# Exploring a nanobody interface, one substitution at a time

The target is a ribosomal protein/NADH dehydrogenase domain-containing protein from Umbelopsis.

Target sequence: MSTQKILSRLQSGLGAAKLSPNITKISVSLATKGKNECAGARHFIKEDLPGVQYNNPAVEYEIIKSPEAAVKPVLTVSFADQSTKTIDLARQQSSSICKQLLEIAA

Starting nanobody, numbered sequentially along its chain: EVQLVESGGGLVQAGGSLRLSCAASGRTDGVQAMGWFRQAPGKERTFVARIEFIVGITYYADSVKGRFTISRDNAKNTVYLQMNSLKPEDTAIYYCAADDNFYDSDEYNYWGQGTQVTVSS

Co-folded model of the target and the binder:
């Protein structure tokens, strides 16, 4: 994929929204192999999260990958007061994950 | 086309720290991400960390979460792996890899020669 196509996707996708300035970090953990319950989380990481980062560059973004099949997918949002909120990502579509992130981040 | 040279490996006691470096040279303008893999004796090469260049998203294996940090120096086409709280289980040859794909991939286009990290108890 060309750099131009990448930049276009980052500016116009579902993740192209401003997050609350209270948010300091977004972390996603998931199993990387064999589990359909993580498929939406993998799609979210590939298709939506880069747009979120591009439009909210002050927030730290990390992905934790596990070879263990039993690991359940979780999104964790960290706030400036050091509190966190988590979203269970199991068996969710990436659009639902993105919507929930944006609702927490309001 | 792209050459990757790792440095910073060595012998360290458990609980210690090391910083690995990977310098990329050649035709690096197409590189979208760089990462680290490791291979322990008798085991398959496994993922350790990745950093994407256009957006600064970082990826870590669960086994190194909270202990290892990948970072990049844009000015020098160099990525680093800061390894803290090292355990004997981290003993491996560490390979730098570079990828032309924007999205995370299991297939990296370029690989370094590797640097040995040995963690003694």

All target–binder structures here are computer models, and the binding outcomes are predicted from them rather than measured.

## Contacts from CDR2 and CDR3

Problem: Binder T58, in CDR2, forms backbone hydrogen bonds with target Y61 and I63, and its hydroxyl also bonds to Y61's backbone. What does T58R do?

Solution: The mutant is a better predicted binder and becomes the best design so far. R58 keeps the backbone pairing but lacks the hydroxyl's bond, so these contacts do not explain the gain.

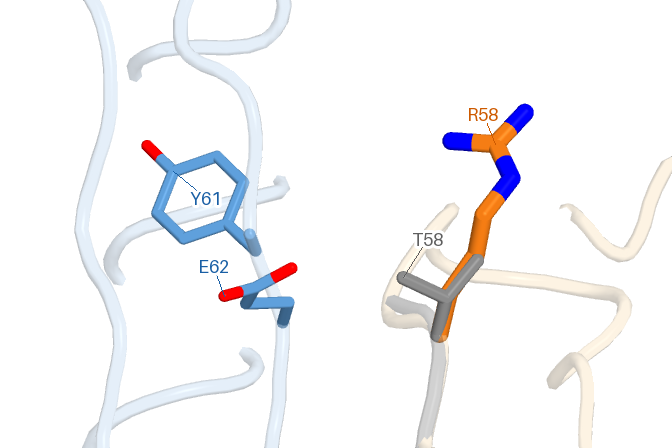
T58R near target Y61 and E62, with the old side chain gray, the new one orange and target residues blue. The close-ups each come from a single predicted structure, whose polar contacts are dashed; only those that persist from model to model count as bonds in the text.

Problem: In CDR3, binder Y103 hydrogen-bonds to target R9 and rests against target K46. How does Y103E fare beside these positive residues?

Solution: It is a poorer predicted binder. E103 finds no stable partner, and binder F102 loses target P50. Opposite charge apparently cannot replace tyrosine's reach and packing.

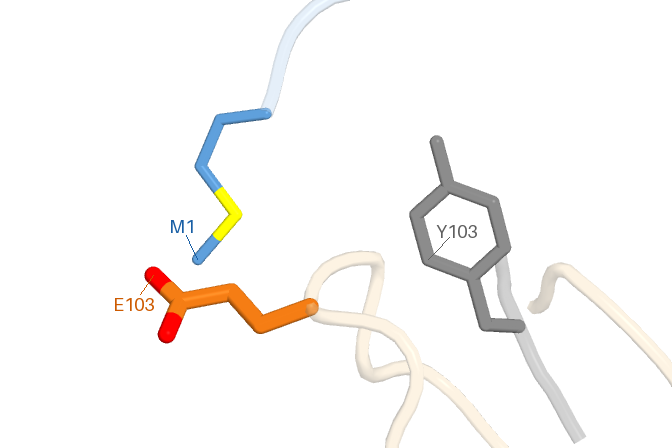
Y103E near target M1, with the old binder laid onto the new pose.

Problem: Binder Y59, in CDR2, lies against target I45, I63 and K65. What happens with Y59W?

Solution: This is a far poorer predicted binder, with no reliably modelled placement on the target. The larger ring may not fit the space tyrosine occupies.

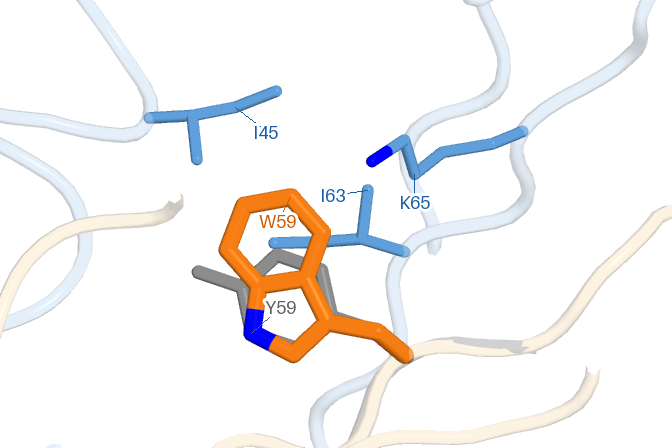
Y59W with target I45, I63 and K65.

## Along the CDR3 loop

Problem: Binder E107 makes no consistent target contact. Does shortening it with E107D matter?

Solution: The substitution gives a better predicted binder and is carried forward with T58R. D107 has no lasting contact either, so the effect may be indirect, perhaps through loop shape.

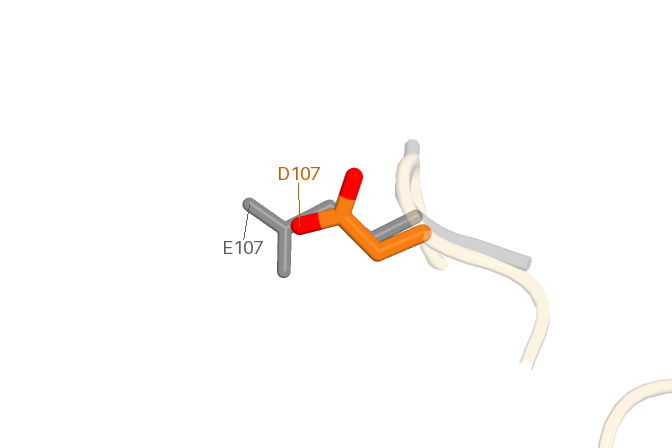
E107D, with no target residue close enough to draw.

Problem: Binder D106 forms a salt bridge with target K33. What follows from D106Y?

Solution: A much poorer predicted binder results. Y106 instead packs against and hydrogen-bonds to target K65, while the bonds from binder Y103 to target R9 and binder D62 to target S66 disappear. The new contacts, including several elsewhere, probably cannot repay these polar losses.

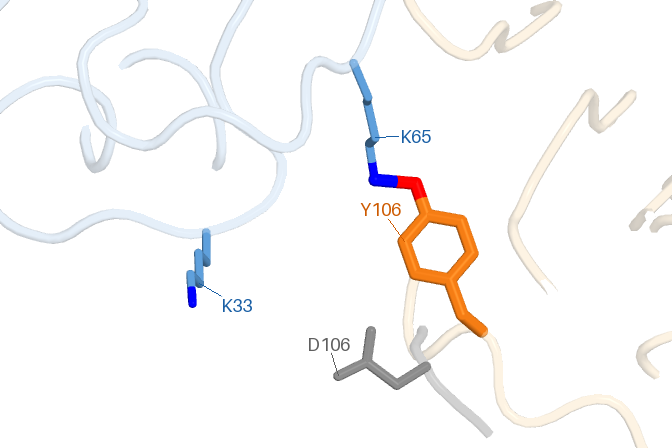
D106Y with target K33 and K65.

Problem: Binder Y103 still touches target R9 and K46. What about Y103D?

Solution: This mutant is a far poorer predicted binder. D103 has no stable contact, binder F102 leaves target P50, and binder D104 loses its salt bridge to target K65. Both acidic replacements cause these losses, suggesting that tyrosine also positions its neighbours.

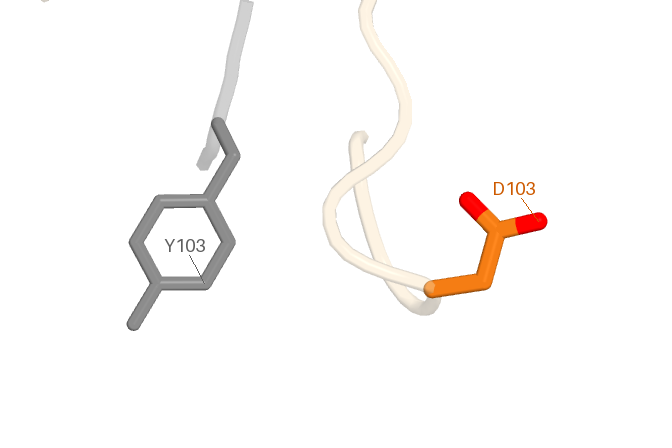
Y103D, with the old binder laid onto the new pose and no target residue close enough to draw.

Problem: Binder F102 sits against target I6 and P50. What does adding a hydroxyl through F102Y do?

Solution: It makes a poorer predicted binder. Y102 retains I6 but loses P50, possibly because a polar tip sits awkwardly on this hydrophobic patch.

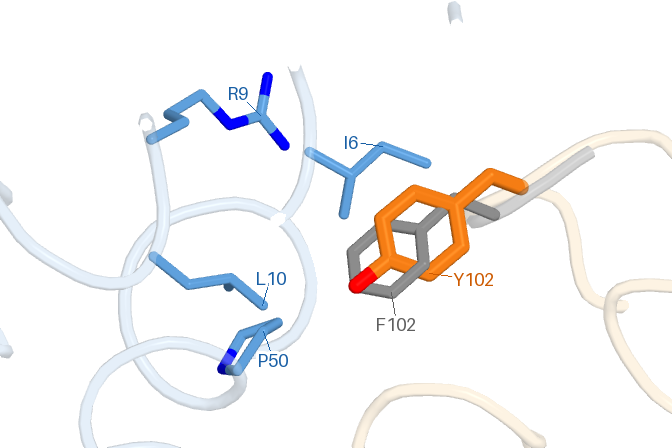
F102Y among target I6, R9, L10 and P50.

Problem: Binder D104 has a salt bridge with target K65. How does D104W compare?

Solution: The mutant is a much poorer predicted binder. W104 lies against target R42 and K65, but ring packing seems a weak substitute for charge pairing here.

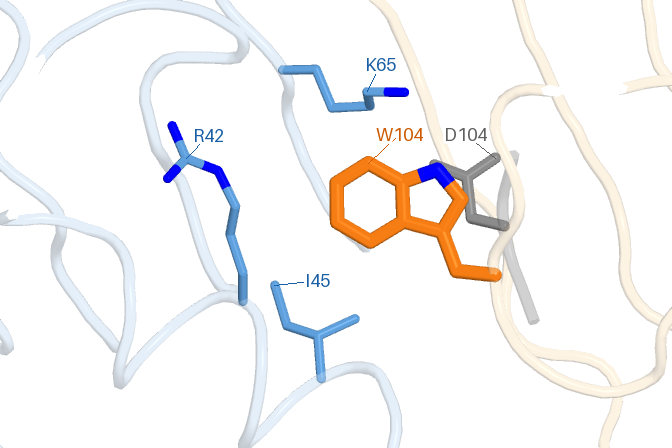
D104W with target R42, I45 and K65.

Problem: Binder D100 has no regular partner on the target. What is the effect of D100L?

Solution: It is about as good a predicted binder, and D100 stays. Leucine also makes no persistent contact, which may explain the tolerance.

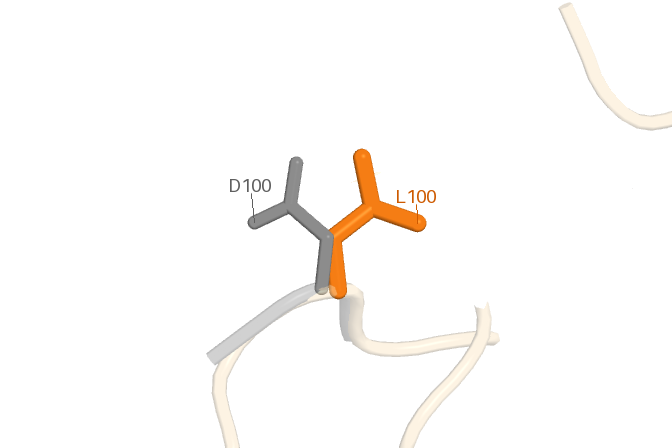
D100L, with no target residue near enough to show.

## CDR2 beside the target strand

Problem: Binder R58 pairs its backbone with target Y61 and I63. What changes with R58F?

Solution: The result is a comparable predicted binder, and R58 is retained. F58 preserves the same backbone bonds, suggesting that positive charge is not essential here.

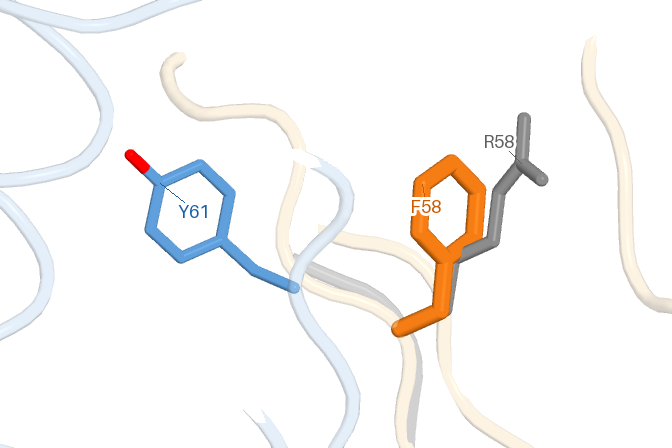
R58F beside target Y61.

Problem: Binder Y59 spans target I45, I63 and K65. How does the smaller side chain of Y59A do?

Solution: It yields a far poorer predicted binder. A59 reaches only I63, and binder R58 loses its backbone bond to target Y61. Together with the tryptophan result, this suggests a site suited to tyrosine's size.

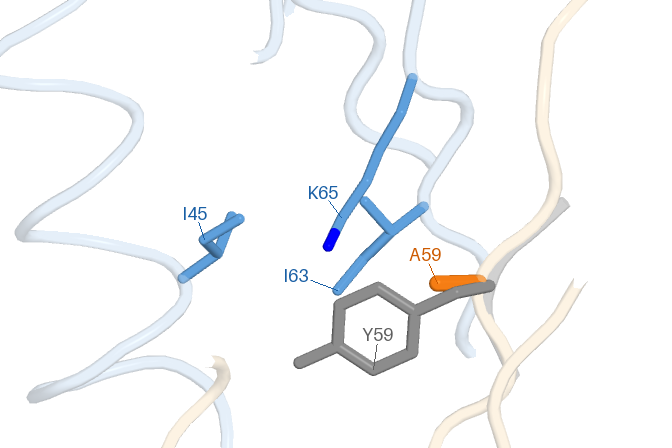
Y59A with target I45, I63 and K65.

Problem: Binder I57 nestles between target helix residues L49, P50 and Q53 and strand residues Y61 and I63. What does I57Y bring?

Solution: The mutant is a much poorer predicted binder. Its position on the target is uncertain, so no contacts can be assigned. Tyrosine is plausibly too bulky for this hollow.

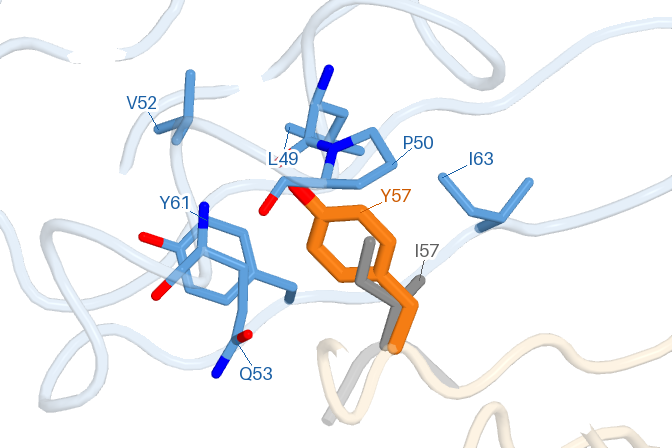
I57Y laid onto the earlier design's pose, with target L49, P50, V52, Q53, Y61 and I63.

Problem: Binder R58 still holds target Y61 and I63 through its backbone. With binder D107 now present, what does the reversal R58T do?

Solution: Restoring threonine produces a far poorer predicted binder. The backbone pairing survives and the extra bond to Y61 returns, so the contacts do not explain the drop. Perhaps the site prefers longer side chains without threonine's branch next to the backbone, as both arginine and phenylalanine are.

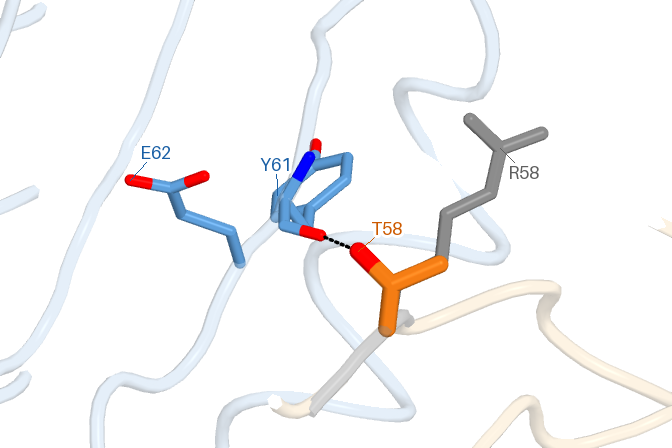
R58T beside target Y61 and E62.

## CDR2 toward the target helices

Problem: Binder I54 touches target I6. How does I54F fare?

Solution: It is a poorer predicted binder. F54 meets target L7 and L10 instead, while binder F102 loses target P50 and binder D62 loses its hydrogen bond to target S66. The ring may nudge the whole binder out of position.

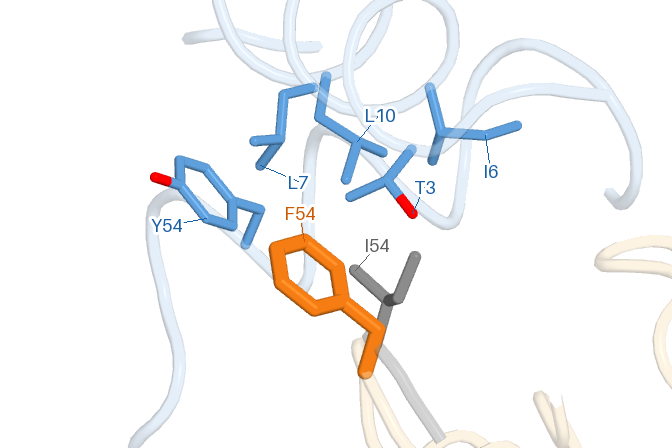
I54F among target T3, I6, L7, L10 and Y54.

Problem: Binder V55 leans on target P50 and Q53. What comes of V55H?

Solution: A far poorer predicted binder emerges. H55 keeps P50 and has a backbone hydrogen bond to Q53, but binder I54 loses target I6, and binder I57 loses target P50 and Q53. The larger, more polar ring probably disrupts its neighbours' packing.

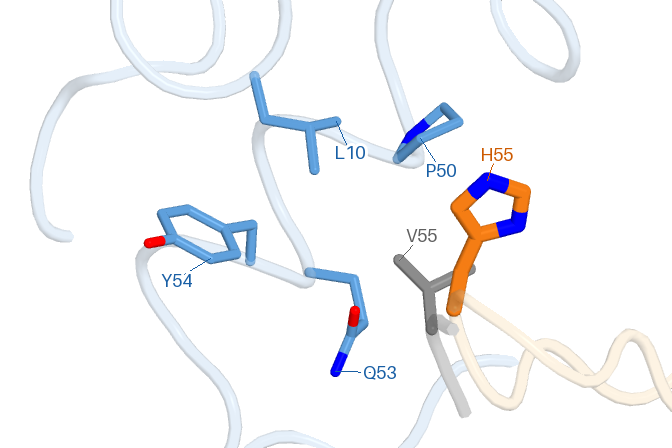
V55H with target L10, P50, Q53 and Y54.

Problem: Binder E52 has no sustained contact with the target. Does removing its charge with E52Q make a difference?

Solution: This mutant is a better predicted binder, and the substitution is kept. Q52 also lacks a stable partner, so contacts offer no explanation. Burying a neutral amide near the interface might cost less than burying an unpaired acid.

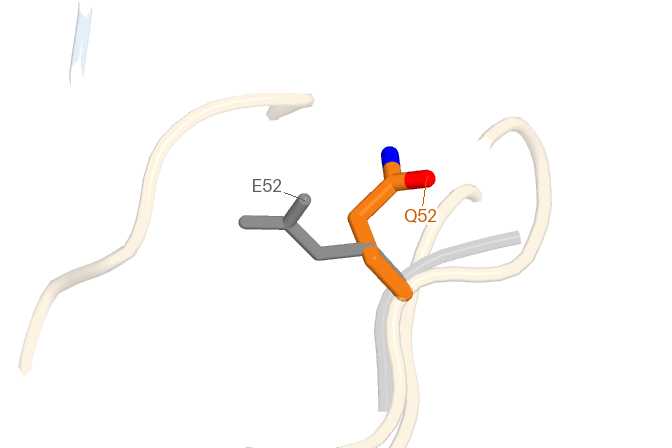
E52Q, with no target residue close enough to draw.

## The whole interface

The best design overall combines E52Q, T58R and E107D. It is a far better predicted binder than the starting nanobody, and its interface is modelled with confidence.

Final sequence: EVQLVESGGGLVQAGGSLRLSCAASGRTDGVQAMGWFRQAPGKERTFVARIQFIVGIRYYADSVKGRFTISRDNAKNTVYLQMNSLKPEDTAIYYCAADDNFYDSDDYNYWGQGTQVTVSS

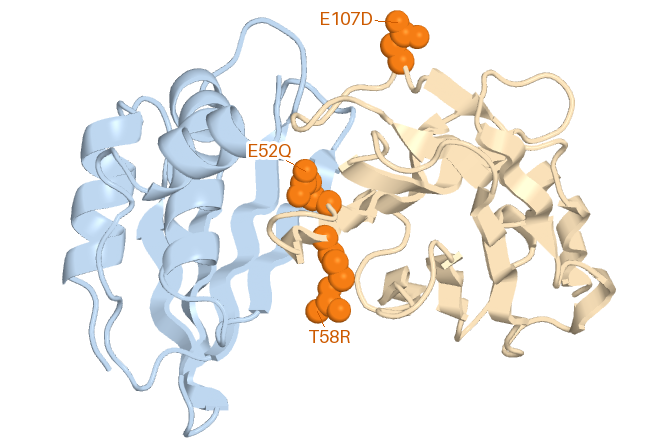
The final complex, with the target pale blue, the binder pale orange and the side chains changed by E52Q, T58R and E107D as orange spheres.

The predictions favor a binder that pairs its backbone with the target's strand, using binder positions 58, 60 and 62 against target Y61, I63 and K65. At binder position 58, arginine or phenylalanine is preferred to threonine. R58 forms a salt bridge with target E60 in the final model, though the phenylalanine result argues against charge as the sole reason for that preference.

Around this pairing, the models favor closely fitted hydrophobic side chains: binder I54, V55 and F102 on the target helices, I57 between helix and strand, and Y59 over target I63 and K65. In CDR3, they favor Y103 against target R9 and K46, and acids at 104 and 106 facing the target lysines K65 and K33. Among binder positions without direct contacts, they prefer glutamine at 52 and aspartate at 107 to glutamate.

On the binder, the predictions argue against larger rings at 54, 55, 57 or 59, alanine at 59, an added hydroxyl at 102, acids at 103, and aromatic residues in place of the salt bridges at 104 and 106.